The starting design was an 89-residue, three-helix minibinder modelled against an ArsR family transcriptional regulator from Nitratireductor.

Target: MNEADIFKALADPTRRQMLERLSGGERNATELREGLAMSQPAVSQHIAVLRGAGLIEEEKSGRQMRYRIRADGMAPVVDWLTRYRGFWPERVERLKTLLREMDQ

Starting binder: SEFDKKFKKVFLELFKQINDDDDDPSLKKAKKRLFTAFLEFLAAVIEYILNGGDEEDEEEVEEKQKNFLDAMEEFVEEIIKKRKKKKKQ

This is the structural model for those sequences.
Amino acid sequence: MNEADIFKALADPTRRQMLERLSGGERNATELREGLAMSQPAVSQHIAVLRGAGLIEEEKSGRQMRYRIRADGMAPVVDWLTRYRGFWPERVERLKTLLREMDQ
Amino acid sequence: SEFDKKFKKVFLELFKQINDDDDDPSLKKAKKRLFTAFLEFLAAVIEYILNGGDEEDEEEVEEKQKNFLDAMEEFVEEIIKKRKKKKKQ
């Protein structure tokens, strides 16, 4: 996964909230939906985006899928942040392009 | 740079431990604070870029960056403390 896929996944505040919930431990889809004003299919679509970006992983537990943060999933963003501190003006234009592609 | 390498090392340590079942409540709290501050910083950077770098978003990026760095310092302090306890045992 590259940083562009991760930034696209994190551009949505709902997906960020779901990741914050997972920082407190593994959860199933019902637990991730709790308190969100959205349908279960919408939650499942957000989960698929997070999984496709490599940010979470799933494990079958009985008849349920449980999700957790993938330990290596943020590595491309961490690498980007180290370059950001030294290359901010150049990286702003590149990142703007990537983020606009996500919204188009 | 040597700073960039240390910065990356601290974050990789967080992610290696993010799914661990911690025995130390203060370390658990520091990990959650750092993860939350990291996501808020990224969100501010994303908004800054999407809005063309306006002044309000720039101020938020600076605030979230400061909070993120504060959370990193706390996490590093907890890691150092945990390592001292382990050595004394």

The binder's first helix lay along target M74, V78 and T82, while its second covered a largely hydrophobic surface including target L10, L19, V77 and L81. All structures and binding outcomes here are predictions, with no experimental measurements behind them. Each mutant was made from the parent, the best binder so far, and its substitutions were carried forward only where stated.

## Mutant 1

F3->E, I18->K and I46->L replaced residues touching, respectively, target R85, target I69 and a patch of target F7, L10 and A11. Predicted binding was weaker. Binder E3 formed salt bridges with target K96 and R100, but contacts with target I69 and A11 were lost, perhaps outweighing that gain.

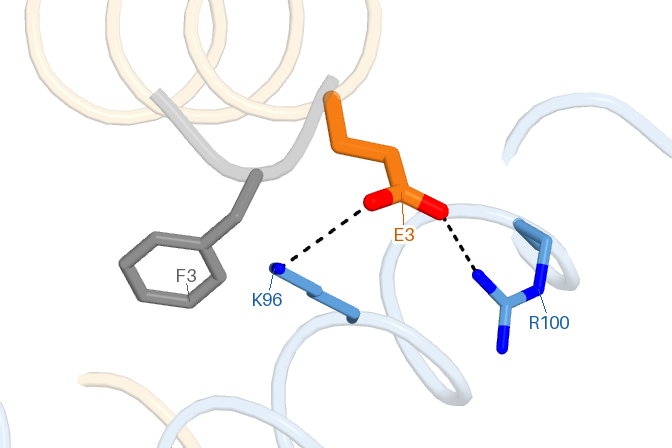
F3->E near target K96 and R100 (blue), with the old side chain gray, the new one orange and the old binder overlaid on the new pose. Here and below, any dashes link polar atoms that lie close in one sampled model; the description keeps to bonds found in a majority of the models.

## Mutant 2

D4->N altered a residue resting on target T82, while L12->I and L69->V changed leucines with little or no contact. This mutant was predicted to bind better and became the parent. Binder V69 met target V92, and binder F3 and M72 gained target W88. Broader hydrophobic packing may have helped, though no substitution was tested alone.

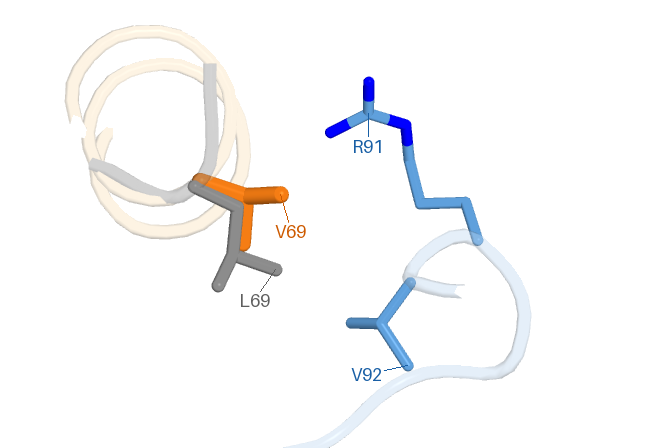
L69->V near target R91 and V92, with the old binder overlaid on the new pose.

## Mutant 3

K6->Q replaced a salt-bridge partner of target D103, while V10->F and V76->Y enlarged valines near target L98, L99 and M102. The modelled interaction got weaker. Both rings added contacts, but possibly too little to offset losing the bridge and binder I18's packing against target I69.

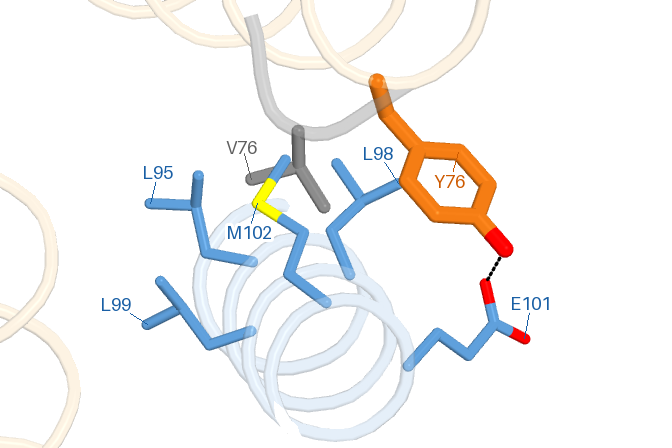
V76->Y among target L95, L98, L99, E101 and M102.

## Mutant 4

K32->V changed a residue grazing target E20 and S23, V45->A one touching target W80, and V69->L one touching target V92. Together they were predicted to weaken binding. The restored leucine met target W88 and R91 instead, and binder F3 and M72 lost that tryptophan, suggesting disturbed packing.

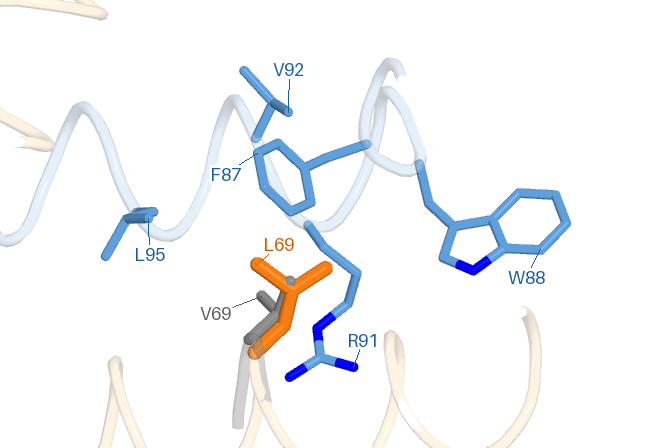
V69->L among target F87, W88, R91, V92 and L95.

## Mutant 5

D21->E lengthened a loop residue without stable contacts, and E77->D shortened a salt-bridge partner of target R94. Predicted binding was essentially unchanged, and the parent stayed. The bridge disappeared, so it may have contributed little.

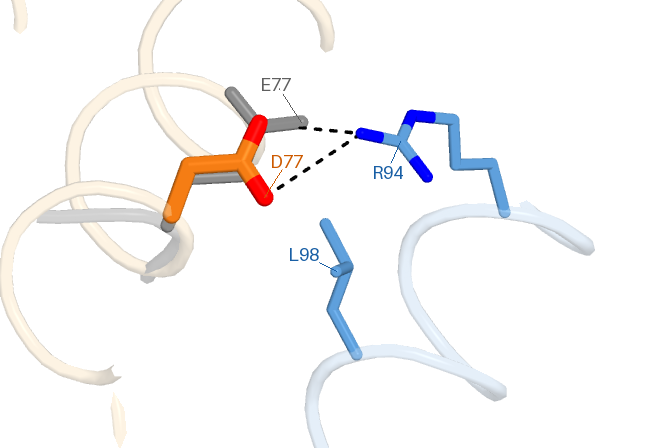
E77->D beside target R94 and L98.

## Mutant 6

F35->M removed a ring touching target L19, E20, S23, I69 and M74. It came with V61->I, at a position lacking steady contact, and E73->A, at another partner of target R94. The mutant was predicted to bind worse. Binder I61 reached target R85, but binder M35 kept only target S23, and alanine could form no salt bridge. Either loss could have mattered.

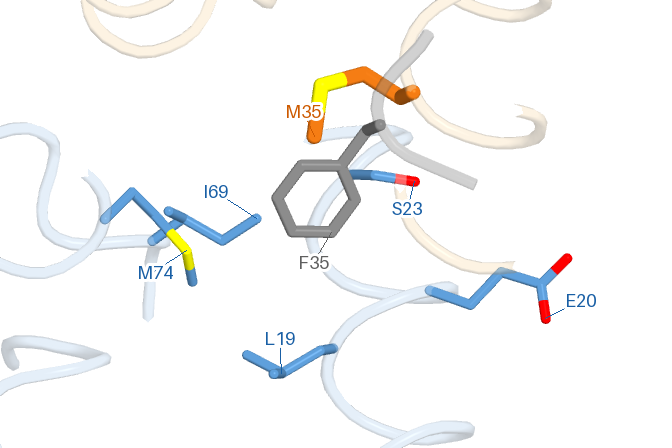
F35->M among target L19, E20, S23, I69 and M74.

## Mutant 7

F3->I replaced a ring contacting target W88, V92, L95, K96 and L99, and A43->T enlarged a residue against target R16. Predicted binding weakened. The threonine hydrogen-bonded to that arginine, but the isoleucine retained only target K96, probably sacrificing useful hydrophobic burial.

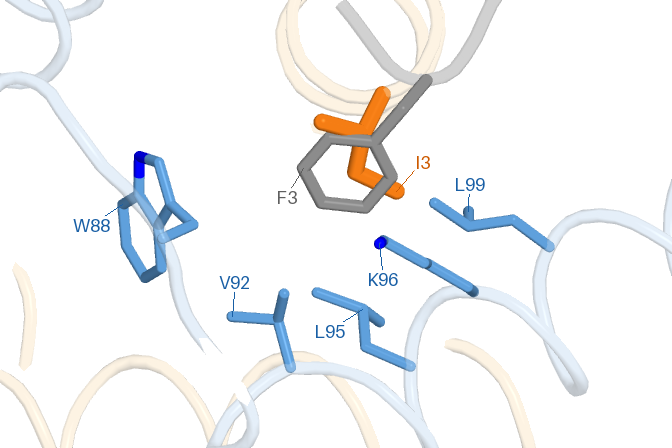
F3->I near target W88, V92, L95, K96 and L99.

## Mutant 8

Here F35->M was combined with K8->A, at a salt bridge to target D79, and L39->T, against target L10, R16 and L19. The modelled interaction was weaker. The bridge vanished, and binder M35 and T39 touched only target S23 and E20, respectively, suggesting that the second helix had lost hydrophobic grip.

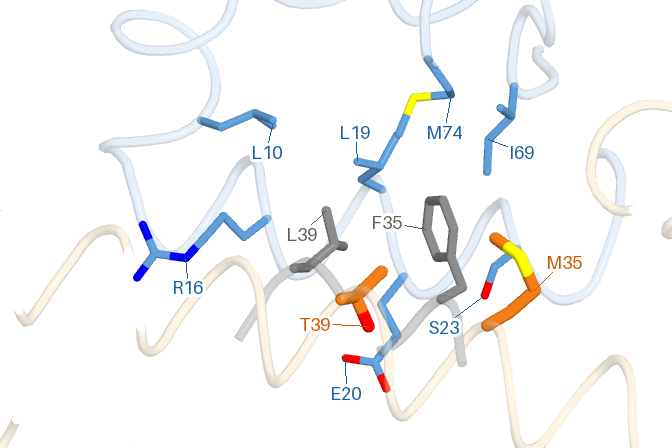
F35->M and L39->T among target L10, R16, L19, E20, S23, I69 and M74.

## Mutant 9

E73->W and R83->I replaced residues making, respectively, a salt bridge to target R94 and a hydrogen bond to the backbone of target M102. The pair was predicted to weaken binding. Tryptophan kept the same neighbours, but both polar links were gone, a plausible cause.

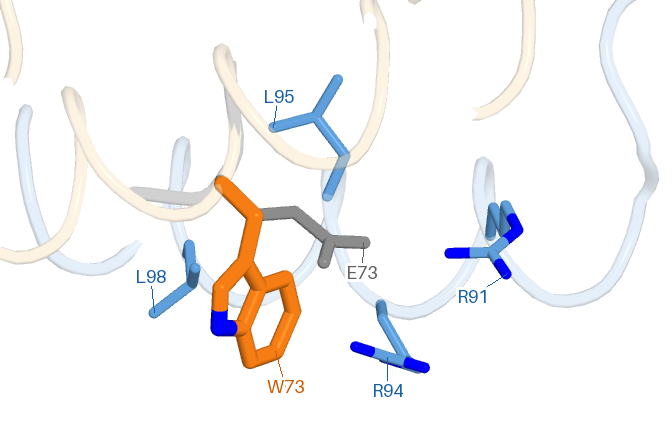
E73->W beside target R91, R94, L95 and L98.

## Mutant 10

F35->K put a charge beside target L19, I69 and M74, while Q65->L and R83->Q altered residues hydrogen-bonded to the target backbone at F87 and M102. Predicted binding was far weaker. The complex could not be modelled reliably, so the cost of burying lysine is only a possible explanation.

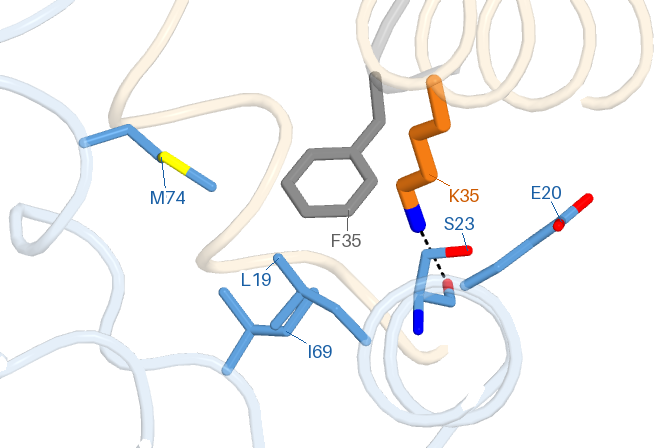
F35->K with target L19, E20, S23, I69 and M74.

## Mutant 11

F15->D changed a residue on target A71 and M74, L42->R one on target V77 and L81, and I49->M one on target W80. This mutant was predicted to bind much worse. No trustworthy arrangement emerged, perhaps because two charges now occupied hydrophobic sites.

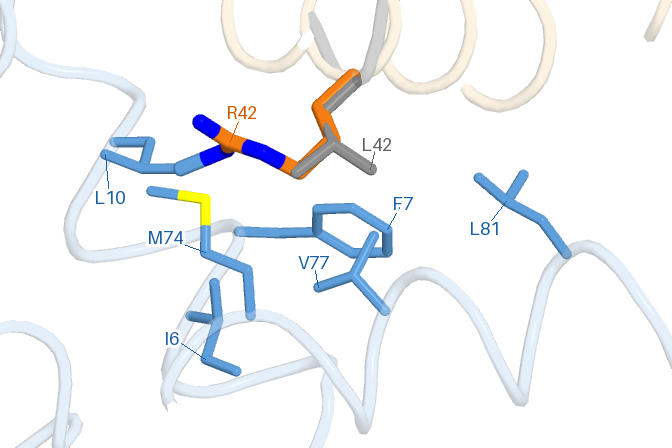
L42->R with target I6, F7, L10, M74, V77 and L81.

## Mutant 12

N4->E and A43->Q lengthened residues touching target T82 and R16, respectively. The modelled interaction got much weaker. Binder E4 lost its contact and binder K9 its bridge to target D103, while the glutamine stayed against the arginine. These modest changes do not readily explain so large a drop.

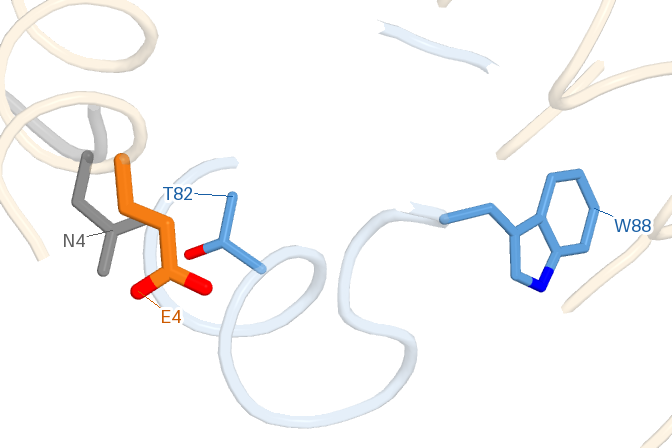
N4->E near target T82 and W88.

## Mutant 13

K6->D reversed a charge paired with target D103, and I18->Y enlarged a residue on target S23 and I69. Binding was predicted to be weaker. Binder D6 touched target K96 and L99 without the bridge, and the tyrosine found no stable partner. Both changes may have contributed.

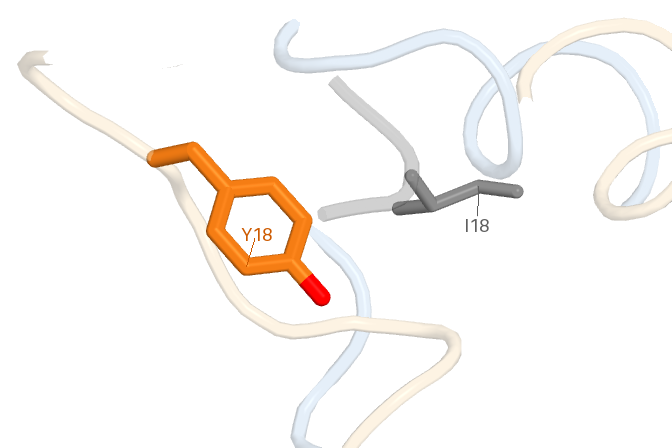
I18->Y, with the old binder overlaid on the new pose and no target residue near enough to draw.

## Mutant 14

K32->Y replaced the lysine skimming target E20 and S23, and F68->L a ring without lasting target contact. Predicted binding was stronger, making this the new parent. Binder Y32 lay against target E20 and binder L68 against target W88, so either may have usefully extended the interface.

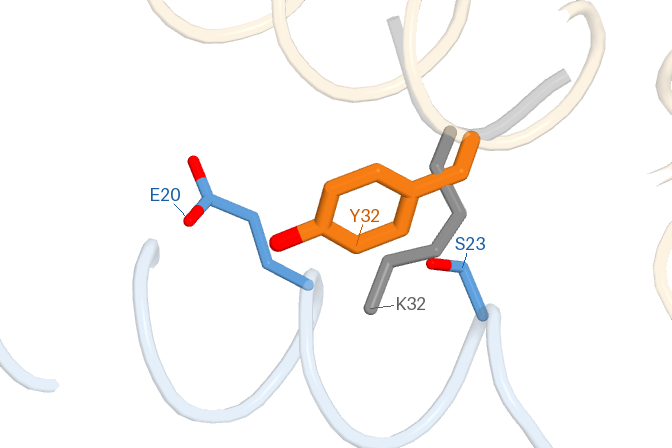
K32->Y beside target E20 and S23.

## Mutant 15

K5->D changed a residue with no regular contact, F7->M a ring on target L81, T82 and W88, and F35->V the ring spanning target L19, I69 and M74. The mutant was predicted to bind worse. Binder M7 lost target T82, and binder V35, like methionine earlier, kept only target S23, again suggesting that this site suits a broad ring.

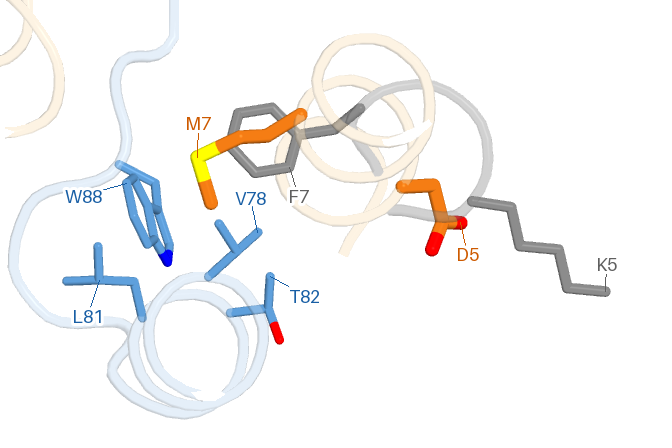
F7->M and K5->D with target V78, L81, T82 and W88.

## Mutant 16

F41->H and L42->M altered neighbours on target L81, the leucine also touching target V77. The modelled interaction weakened. Methionine reached target F7, L10 and W80 but left target L81, which histidine only brushed. Uncovering that leucine may have been the cost.

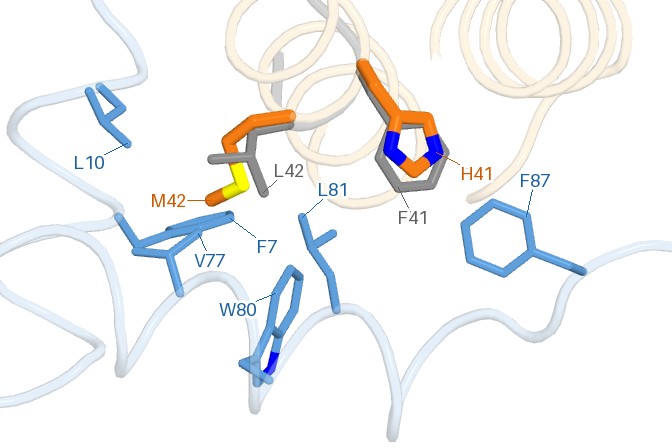
L42->M and F41->H among target F7, L10, V77, W80, L81 and F87.

## Mutant 17

E2->M changed a residue without steady contact, I46->E one on target F7, and K66->A one grazing target R91. The substitutions were predicted to strengthen binding and were kept. Binder M2 gained target W88, binder E46 still touched target F7, and the binder's own F7 reached target L95 and L99. The new hydrophobic packing may explain the gain, although the individual effects were not separated.

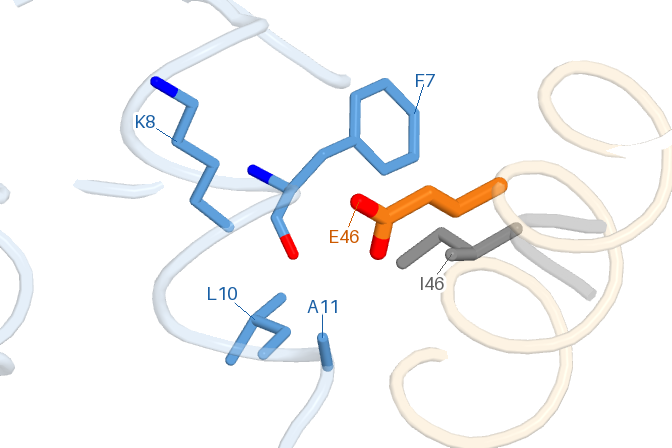
I46->E beside target F7, K8, L10 and A11.

## The resulting design

Mutant 17 was the best overall and was predicted to bind far better than the start. It carried E2->M, D4->N, L12->I, K32->Y, I46->E, K66->A, F68->L and L69->V.

Final binder: SMFNKKFKKVFIELFKQINDDDDDPSLKKAKYRLFTAFLEFLAAVEEYILNGGDEEDEEEVEEKQANLVDAMEEFVEEIIKKRKKKKKQ

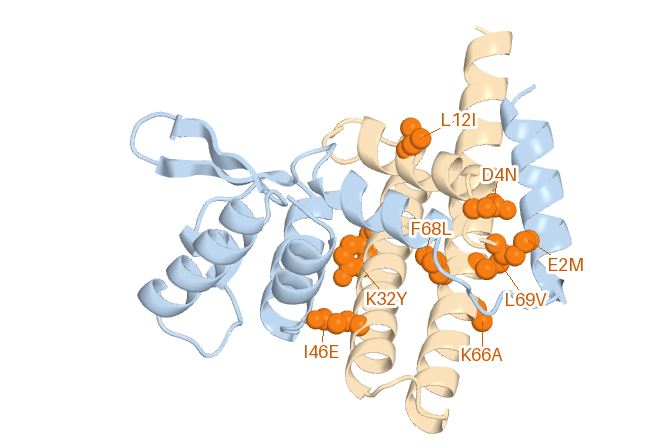
The final complex, with the target pale blue, the binder pale orange and side chains that differ from the start as orange spheres.

The predictions favor a hydrophobic binder face built from F15, I18, F35, F38, L39, F41 and L42, covering target L10, L19, I69, M74, V77 and L81. They also favor nonpolar packing around target W88, which gained a partner in every improved mutant and was finally contacted by binder M2, F3 and V69. Around these patches, they favor keeping binder K8 and E73 for salt bridges, Q65 and R83 for hydrogen bonds to the target backbone, and a small residue at position 43.

They argue against charges at binder positions 15, 35 and 42, against replacing the rings of binder F3 or F35, and against trading established polar links for bulk. Because substitutions came in groups, each of these preferences remains an inference.